Q: What is the target, and what is the site like?

A: It is the protein component of ribonuclease P, the enzyme that trims precursor tRNAs, from Candidatus Hepatoplasma crinochetorum. The site spans helices and loops, mixing polar and hydrophobic side chains. All structures and binding effects here are computed, and none is measured.

Q: Here is the target sequence: MKKIYSLKNKQLFQKVLSEGKKWYSEYFSIFYLPNDETKIGISIPKKHGDAVFRNKQKRQIKNIIGNFQNLNLIKKNFIIIVKKPFYDLSFEKKEQIIINLLNKFI

The starting antibody Fv, numbered sequentially along each chain, is: VH: QVQLVESGGGVVQPGRSLRLSCAASGFTVSSYGMHWVRQTPDRGLEWVAIIFKGEGNKFYADSVKGRFTISRDNYKNTLYLQMNSLRAEDTAVYFCARDGLEGGDPIPMAYWGQGTLVTVSS VL: DIQMTQSPSTLSASVGDRVTITCRASQSINKWLAWYQQKPGKAPKLLIYKASTLQTGVPSRFSGSGSGTEFTLTISGLQPDDFVTYYCLQYNDLWTFGQGTKVEIK

Modelled complex:
Amino acid sequence: MKKIYSLKNKQLFQKVLSEGKKWYSEYFSIFYLPNDETKIGISIPKKHGDAVFRNKQKRQIKNIIGNFQNLNLIKKNFIIIVKKPFYDLSFEKKEQIIINLLNKFI
Amino acid sequence: QVQLVESGGGVVQPGRSLRLSCAASGFTVSSYGMHWVRQTPDRGLEWVAIIFKGEGNKFYADSVKGRFTISRDNYKNTLYLQMNSLRAEDTAVYFCARDGLEGGDPIPMAYWGQGTLVTVSS
Amino acid sequence: DIQMTQSPSTLSASVGDRVTITCRASQSINKWLAWYQQKPGKAPKLLIYKASTLQTGVPSRFSGSGSGTEFTLTISGLQPDDFVTYYCLQYNDLWTFGQGTKVEIK
Repeated sequence: MKKIYSLKNKQLFQKVLSEGKKWYSEYFSIFYLPNDETKIGISIPKKHGDAVFRNKQKRQIKNIIGNFQNLNLIKKNFIIIVKKPFYDLSFEKKEQIIINLLNKFI
Repeated sequence: QVQLVESGGGVVQPGRSLRLSCAASGFTVSSYGMHWVRQTPDRGLEWVAIIFKGEGNKFYADSVKGRFTISRDNYKNTLYLQMNSLRAEDTAVYFCARDGLEGGDPIPMAYWGQGTLVTVSS
Repeated sequence: DIQMTQSPSTLSASVGDRVTITCRASQSINKWLAWYQQKPGKAPKLLIYKASTLQTGVPSRFSGSGSGTEFTLTISGLQPDDFVTYYCLQYNDLWTFGQGTKVEIK
């Protein structure tokens, strides 16, 4: 995922969590606010595993998002909080689920 | 068999409106990304608009944003382009096009209609 | 906005020749590039998508390569029907066509 799409601002991250719209599924809790650009934050709760595990999962998600065409059309500050059922999926299933998620928010 | 047939082109004065239609057969218009693309001899191909599959979010080229509206009628299986505030530079052959699909990823504009000519002149 | 620069604008060749057409993107478009062929008075026909994947029914003398910002279409063994116009399309961020390359008989 290109750095231009990463949600880096800590205050903005907290604003999206507190004031943003919400969407839930089996695999994700999503928080978002409209924006002229797409900015994506990925949160993997510390209670879900150690740093090696969490960094591996985050890298997989970033790779899938980075290959998503028309990512800039989401136009939201967009936070993905990952739920436990996601981790046990095959890479191909993870890819399908992330692509379907992102397409919902275009 | 996938078919796309455009209609509604013609000669109109600047500032007027025109609606193009694209009758689709062999597939359901809401199941695929649907585009309008225009072409002139001097500017070549120019992408104009998309309506996405499913919920039908719409996006436009900057040159037409605010003046053109893409839409579809799922009952008639027809794609439309409403063109308002027409300008001389909108003179072109207008094509409708449908995406293909491969594992959730679109194959860009895999099927095209024959085109319909729009001429904007005084 | 992503700009596409196609070169050359016109290319003279003979039947049986191997020719190469180049498209350059103003920023990385990953592999999200397609090639179209257009005969006079006809709609464009998709040849290649994802930079190098041949569309069903397209002859194998057509091939594509590249990623990032520079892409090529190669036609190996030009046939009489190939002396027409070719367009690239980026589809990473909206849709932008190159200006076209006309392949003419020498």

The first variant changes F to W at heavy-chain position 52, in CDR-H2. What happens?

A: Predicted affinity decreases. Neither the start nor this variant has a reliable placement on the target, so contacts cannot explain the result. The start remains the current lead.

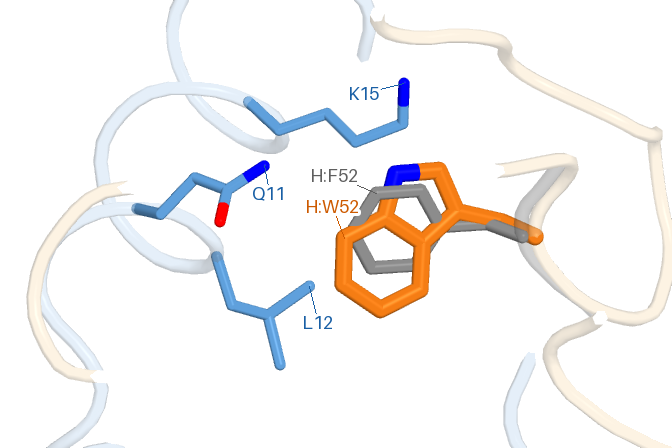
Heavy-chain F52W, designs superimposed, near target Q11, L12 and K15, with the old side chain gray, the new one orange and target residues blue. Each close-up shows one of several predicted models, with close polar atoms joined by dashes; the text follows the consensus of the predictions, so the two can differ.

Q: What about L to F at light-chain position 94, in CDR-L3?

A: This is a poorer predicted binder. The binding mode stays uncertain with either side chain, leaving no structural explanation.

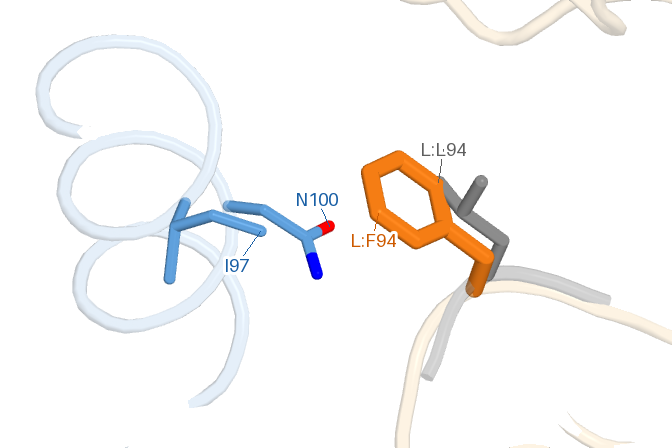
Light-chain L94F, designs superimposed, near target I97 and N100.

Q: And D to I at heavy-chain position 105, in CDR-H3?

A: Predicted affinity increases greatly, and this becomes the current lead. A well-defined complex emerges, with the isoleucine against target I99. A hydrophobic side chain probably suits that neighbor better than a carboxylate, which is costly to strip of water.

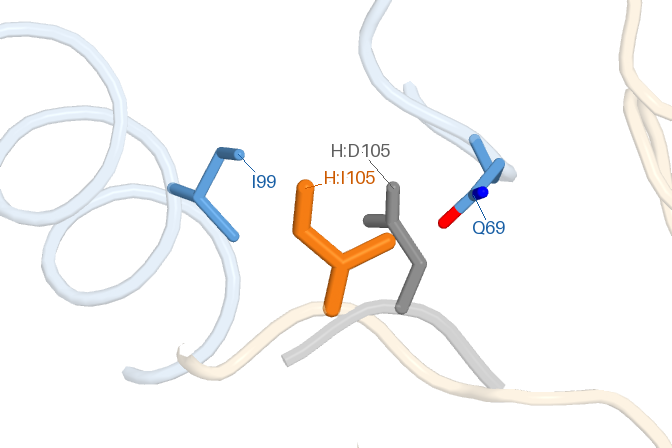
Heavy-chain D105I with target Q69 and I99.

Q: How does W to F at light-chain position 32, in CDR-L1, fare?

A: It brings a predicted loss. Tryptophan rests against target N67 and Q69 and hydrogen-bonds to the N67 backbone. Phenylalanine keeps the packing and reaches target F68, but cannot make that bond. Light-chain Y91 gains a backbone hydrogen bond to target Q69, apparently too little to compensate.

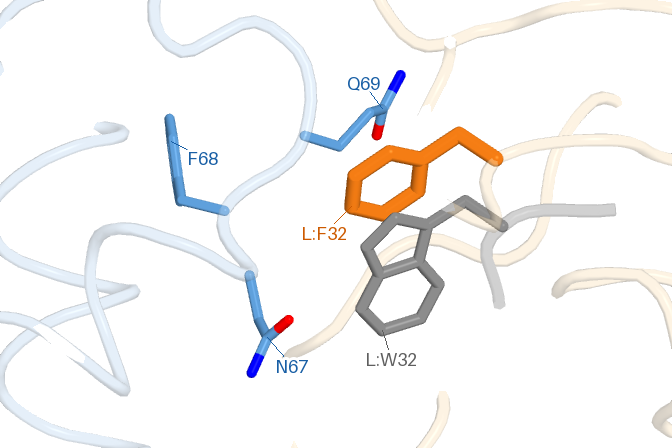
Light-chain W32F with target N67, F68 and Q69.

Q: What does Y to Q at light-chain position 91, in CDR-L3, do?

A: Predicted affinity decreases. Tyrosine lies against target Q69, and glutamine keeps that contact while adding a hydrogen bond. The broad, rigid ring may be worth more than a polar link from a flexible side chain.

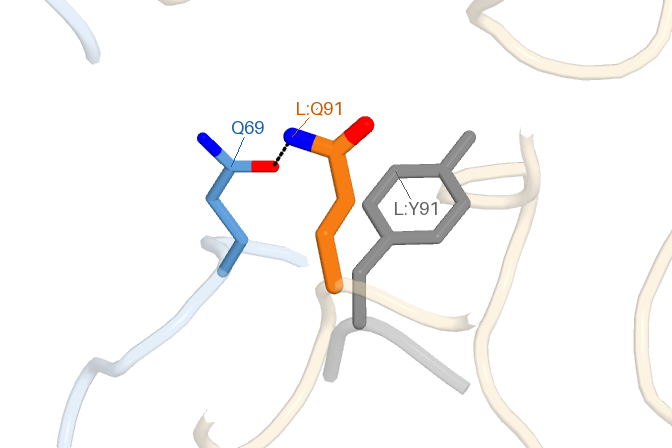
Light-chain Y91Q with target Q69.

Q: And G to E at heavy-chain position 103, in CDR-H3?

A: Predicted affinity is essentially unchanged. Both residues only graze target Q96, so the new charge finds no evident partner. Heavy-chain F59 also loses contact with target I106. The current lead keeps its glycine.

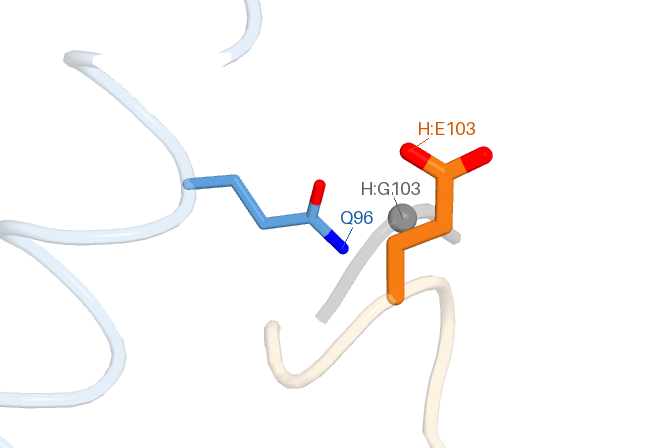
Heavy-chain G103E with target Q96.

Q: What about I to V at heavy-chain position 105?

A: The predicted affinity holds about level, so isoleucine stays. The smaller valine still meets target I99, which appears to preserve the useful hydrophobic contact. A new backbone hydrogen bond from heavy-chain G103 to target Q96 brings no clear net benefit.

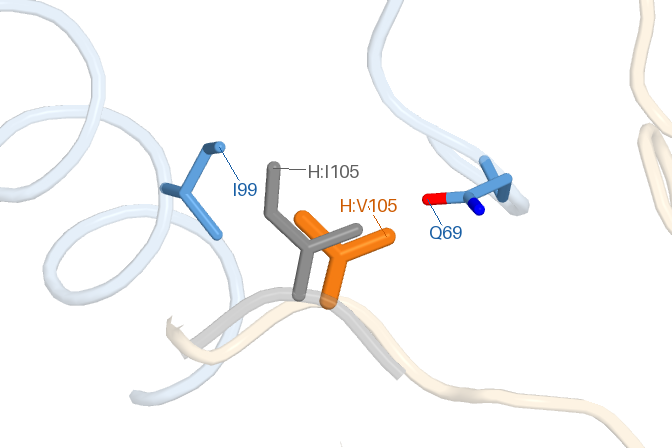
Heavy-chain I105V with target Q69 and I99.

Q: What happens with W to Y at light-chain position 32?

A: The variant is a poorer predicted binder. Tyrosine reproduces both the packing on target N67 and Q69 and the hydrogen bond to the N67 backbone. That bond is therefore not the whole story, and tryptophan's larger surface may matter more.

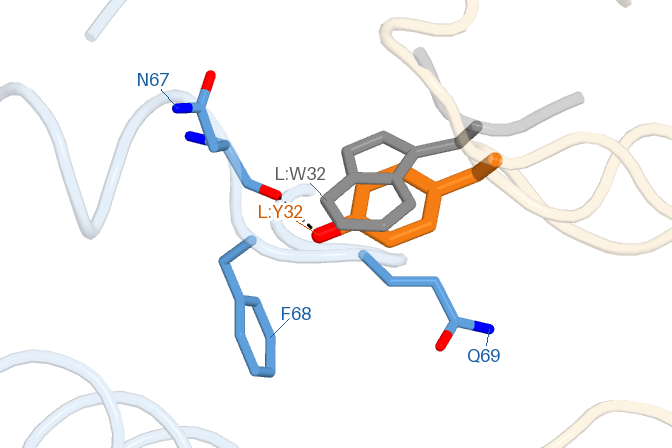
Light-chain W32Y with target N67, F68 and Q69.

Q: And W to D at light-chain position 95, in CDR-L3?

A: There is a large predicted loss. Tryptophan only brushes target N70, yet with aspartate the complex is no longer well defined. So light a contact hardly explains this. The ring may support the antibody's own loops, or the charge may be unwelcome.

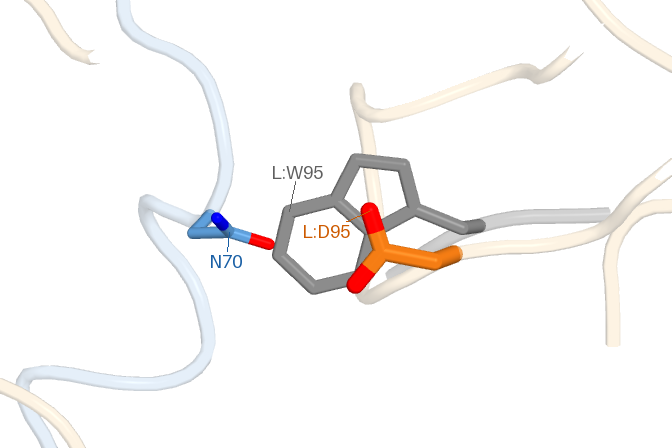
Light-chain W95D with target N70.

Q: How does L to H at light-chain position 94 compare?

A: Predicted affinity decreases. The backbone hydrogen bond to target N70 survives, but leucine's contact with target L73 disappears. An aliphatic side chain seems to fit here better than a ring, consistent with the earlier phenylalanine result.

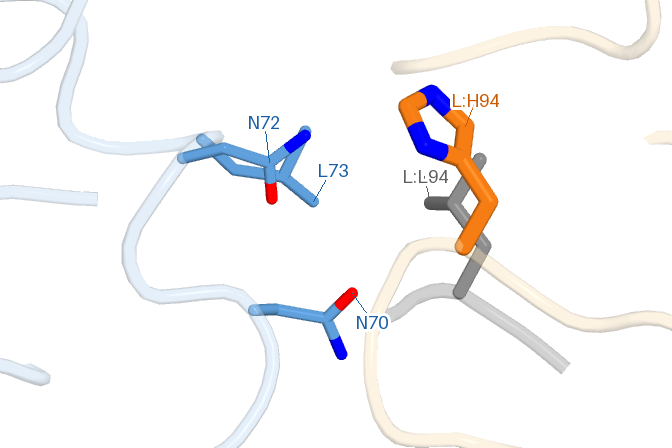
Light-chain L94H with target N70, N72 and L73.

Q: What about I to L at heavy-chain position 105?

A: This is a better predicted binder and becomes the current lead. Leucine keeps target I99 and also reaches F68, probably because it branches farther from the backbone. Heavy-chain P106 now settles against target Q69, while light-chain W32 gives up its hydrogen bond to the N67 backbone.

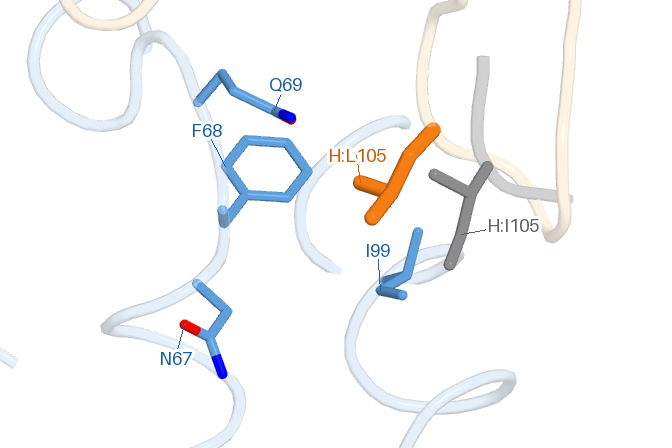
Heavy-chain I105L with target N67, F68, Q69 and I99.

Q: And Y to N at light-chain position 91?

A: A predicted loss follows. Asparagine trades tyrosine's packing on target Q69 for a hydrogen bond. Heavy-chain P106 gains a backbone bond to Q69 and light-chain K31 bonds to target N67, but heavy-chain G104 loses its backbone bond to target N103. As with glutamine, added polar contacts seem unable to replace the ring.

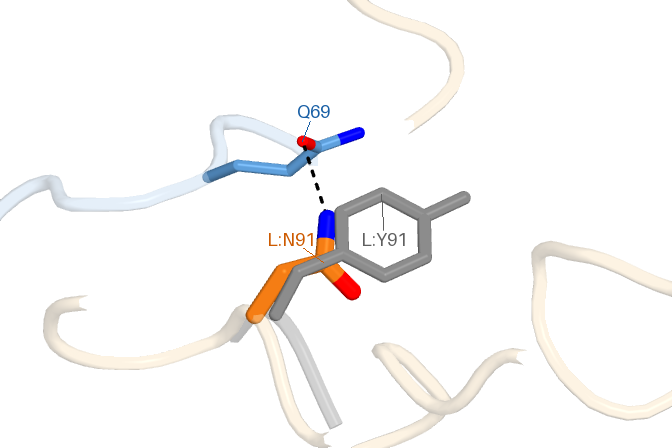
Light-chain Y91N with target Q69.

Q: What does N to H at light-chain position 30, in CDR-L1, do?

A: Predicted affinity decreases. Either residue only skims target G66 and N67, so the cause may be indirect. Light-chain W32 regains its hydrogen bond to the N67 backbone, but heavy-chain L105 loses contact with target F68.

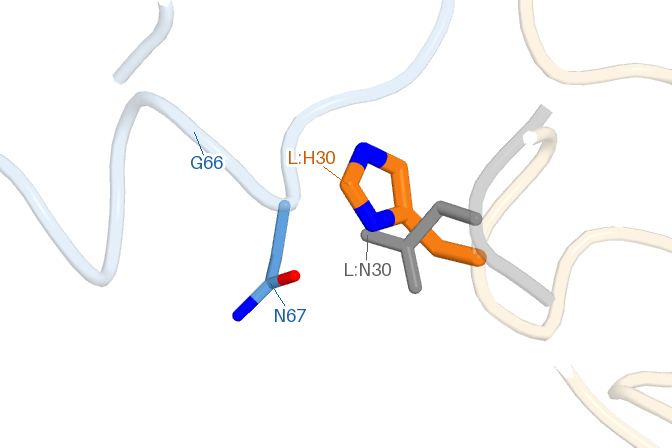
Light-chain N30H with target G66 and N67.

Q: How about W to M at light-chain position 32?

A: This is a much poorer predicted binder. Methionine still touches target N67 and Q69, but its flexible chain probably cannot stand in for a flat ring. Heavy-chain L105 also loses target F68, while light-chain N30 gains a hydrogen bond to the target's G66 backbone.

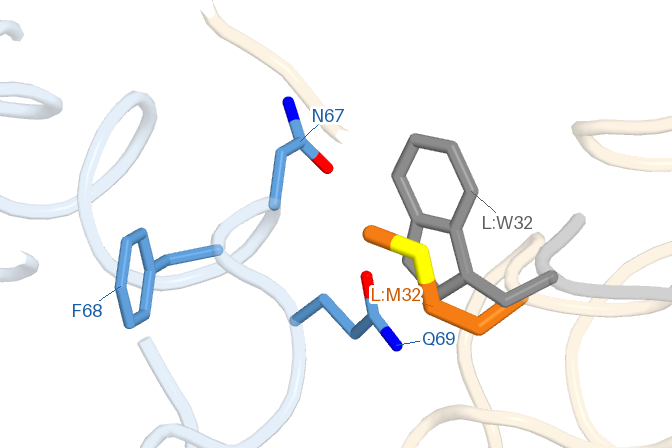
Light-chain W32M with target N67, F68 and Q69.

Q: And N to D at heavy-chain position 57, in CDR-H2?

A: Predicted affinity decreases sharply. Asparagine sits against target I106 and hydrogen-bonds to its backbone, whereas the aspartate variant cannot be placed reliably. Aspartate lacks the amide donor, and since I106 ends the chain, the terminal carboxylate may also repel it.

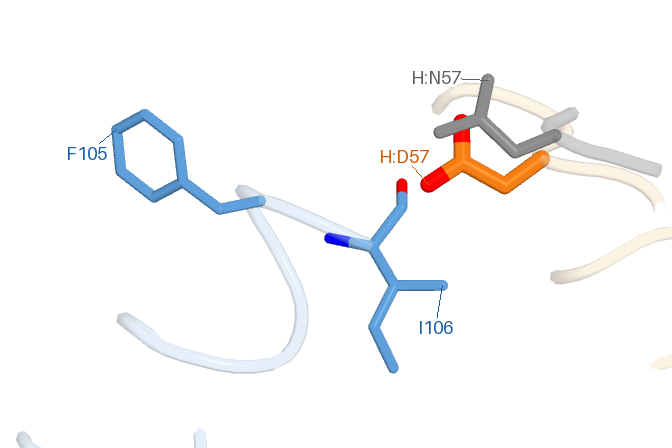
Heavy-chain N57D, designs superimposed, with target F105 and I106.

Q: What happens with W to N at light-chain position 32?

A: The predicted loss is large. Tryptophan's packing on target N67 and Q69 gives way to an uncertain binding mode. A small amide presumably covers too little of that surface.

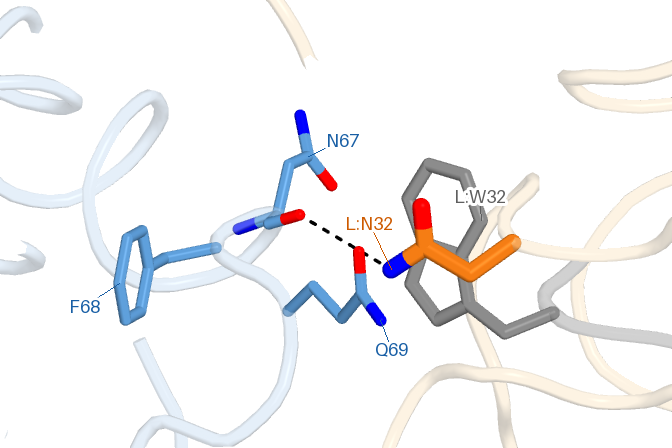
Light-chain W32N with target N67, F68 and Q69.

Q: What about G to A at heavy-chain position 33, in CDR-H1?

A: It gives a predicted gain and becomes the current lead. Neither residue makes lasting contact with the target, so contacts do not explain it. The methyl group might stiffen the loop or fill space within the antibody.

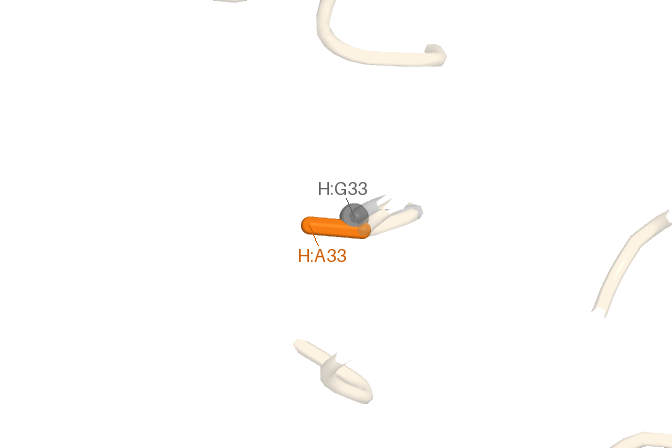
Heavy-chain G33A, with no target residue close enough to draw.

Q: And L to D at heavy-chain position 105?

A: Predicted affinity decreases greatly, and leucine stays. Its contacts with target F68 and I99 are replaced by a poorly defined complex. Restoring the original aspartate supports the inference that this patch disfavors a carboxylate.

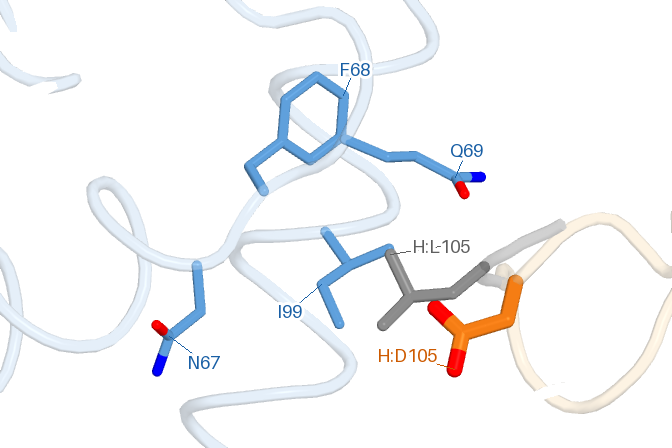
Heavy-chain L105D with target N67, F68, Q69 and I99.

Q: Which design is best overall?

A: The one carrying two heavy-chain substitutions, G to A at position 33 and D to L at position 105. It is a far better predicted binder than the start, with a confidently modelled interface.

Its sequence is: VH: QVQLVESGGGVVQPGRSLRLSCAASGFTVSSYAMHWVRQTPDRGLEWVAIIFKGEGNKFYADSVKGRFTISRDNYKNTLYLQMNSLRAEDTAVYFCARDGLEGGLPIPMAYWGQGTLVTVSS VL: DIQMTQSPSTLSASVGDRVTITCRASQSINKWLAWYQQKPGKAPKLLIYKASTLQTGVPSRFSGSGSGTEFTLTISGLQPDDFVTYYCLQYNDLWTFGQGTKVEIK

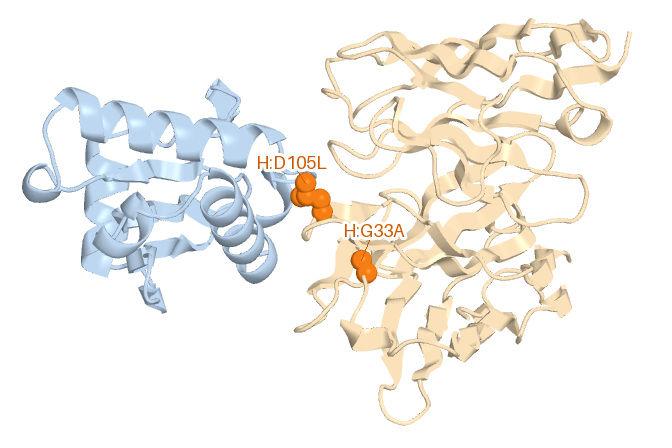
The whole final complex, target pale blue and binder pale orange, with side chains that differ from the start as orange spheres.

Q: What does this target want from a binder?

A: The predictions favor a hydrophobic side chain at heavy-chain 105, with leucine the best tried, reaching target F68 and I99. They favor aromatic rings against the target's amides: light-chain W32 on N67 and Q69, and light-chain Y91 on Q69. Light-chain L94 and W95 lie against target N70 and L73, and heavy-chain N57 offers a neutral amide to target I106. Away from the contacts, alanine is favored over glycine at heavy-chain 33.

Other modelled contacts are less well tested. Heavy-chain F52 meets target L73 and I106, heavy-chain F59 meets L73, and heavy-chain P106 meets Q69. The backbones of heavy-chain G103 and G104 bond to target Q96 and N103, and those of light-chain S28 and N92 to target K2 and N70.

The predictions disfavor aspartate at heavy-chain 57 or 105 and light-chain 95, rings at light-chain 94, smaller side chains at light-chain 32, and trading the ring at light-chain 91 for a hydrogen bond.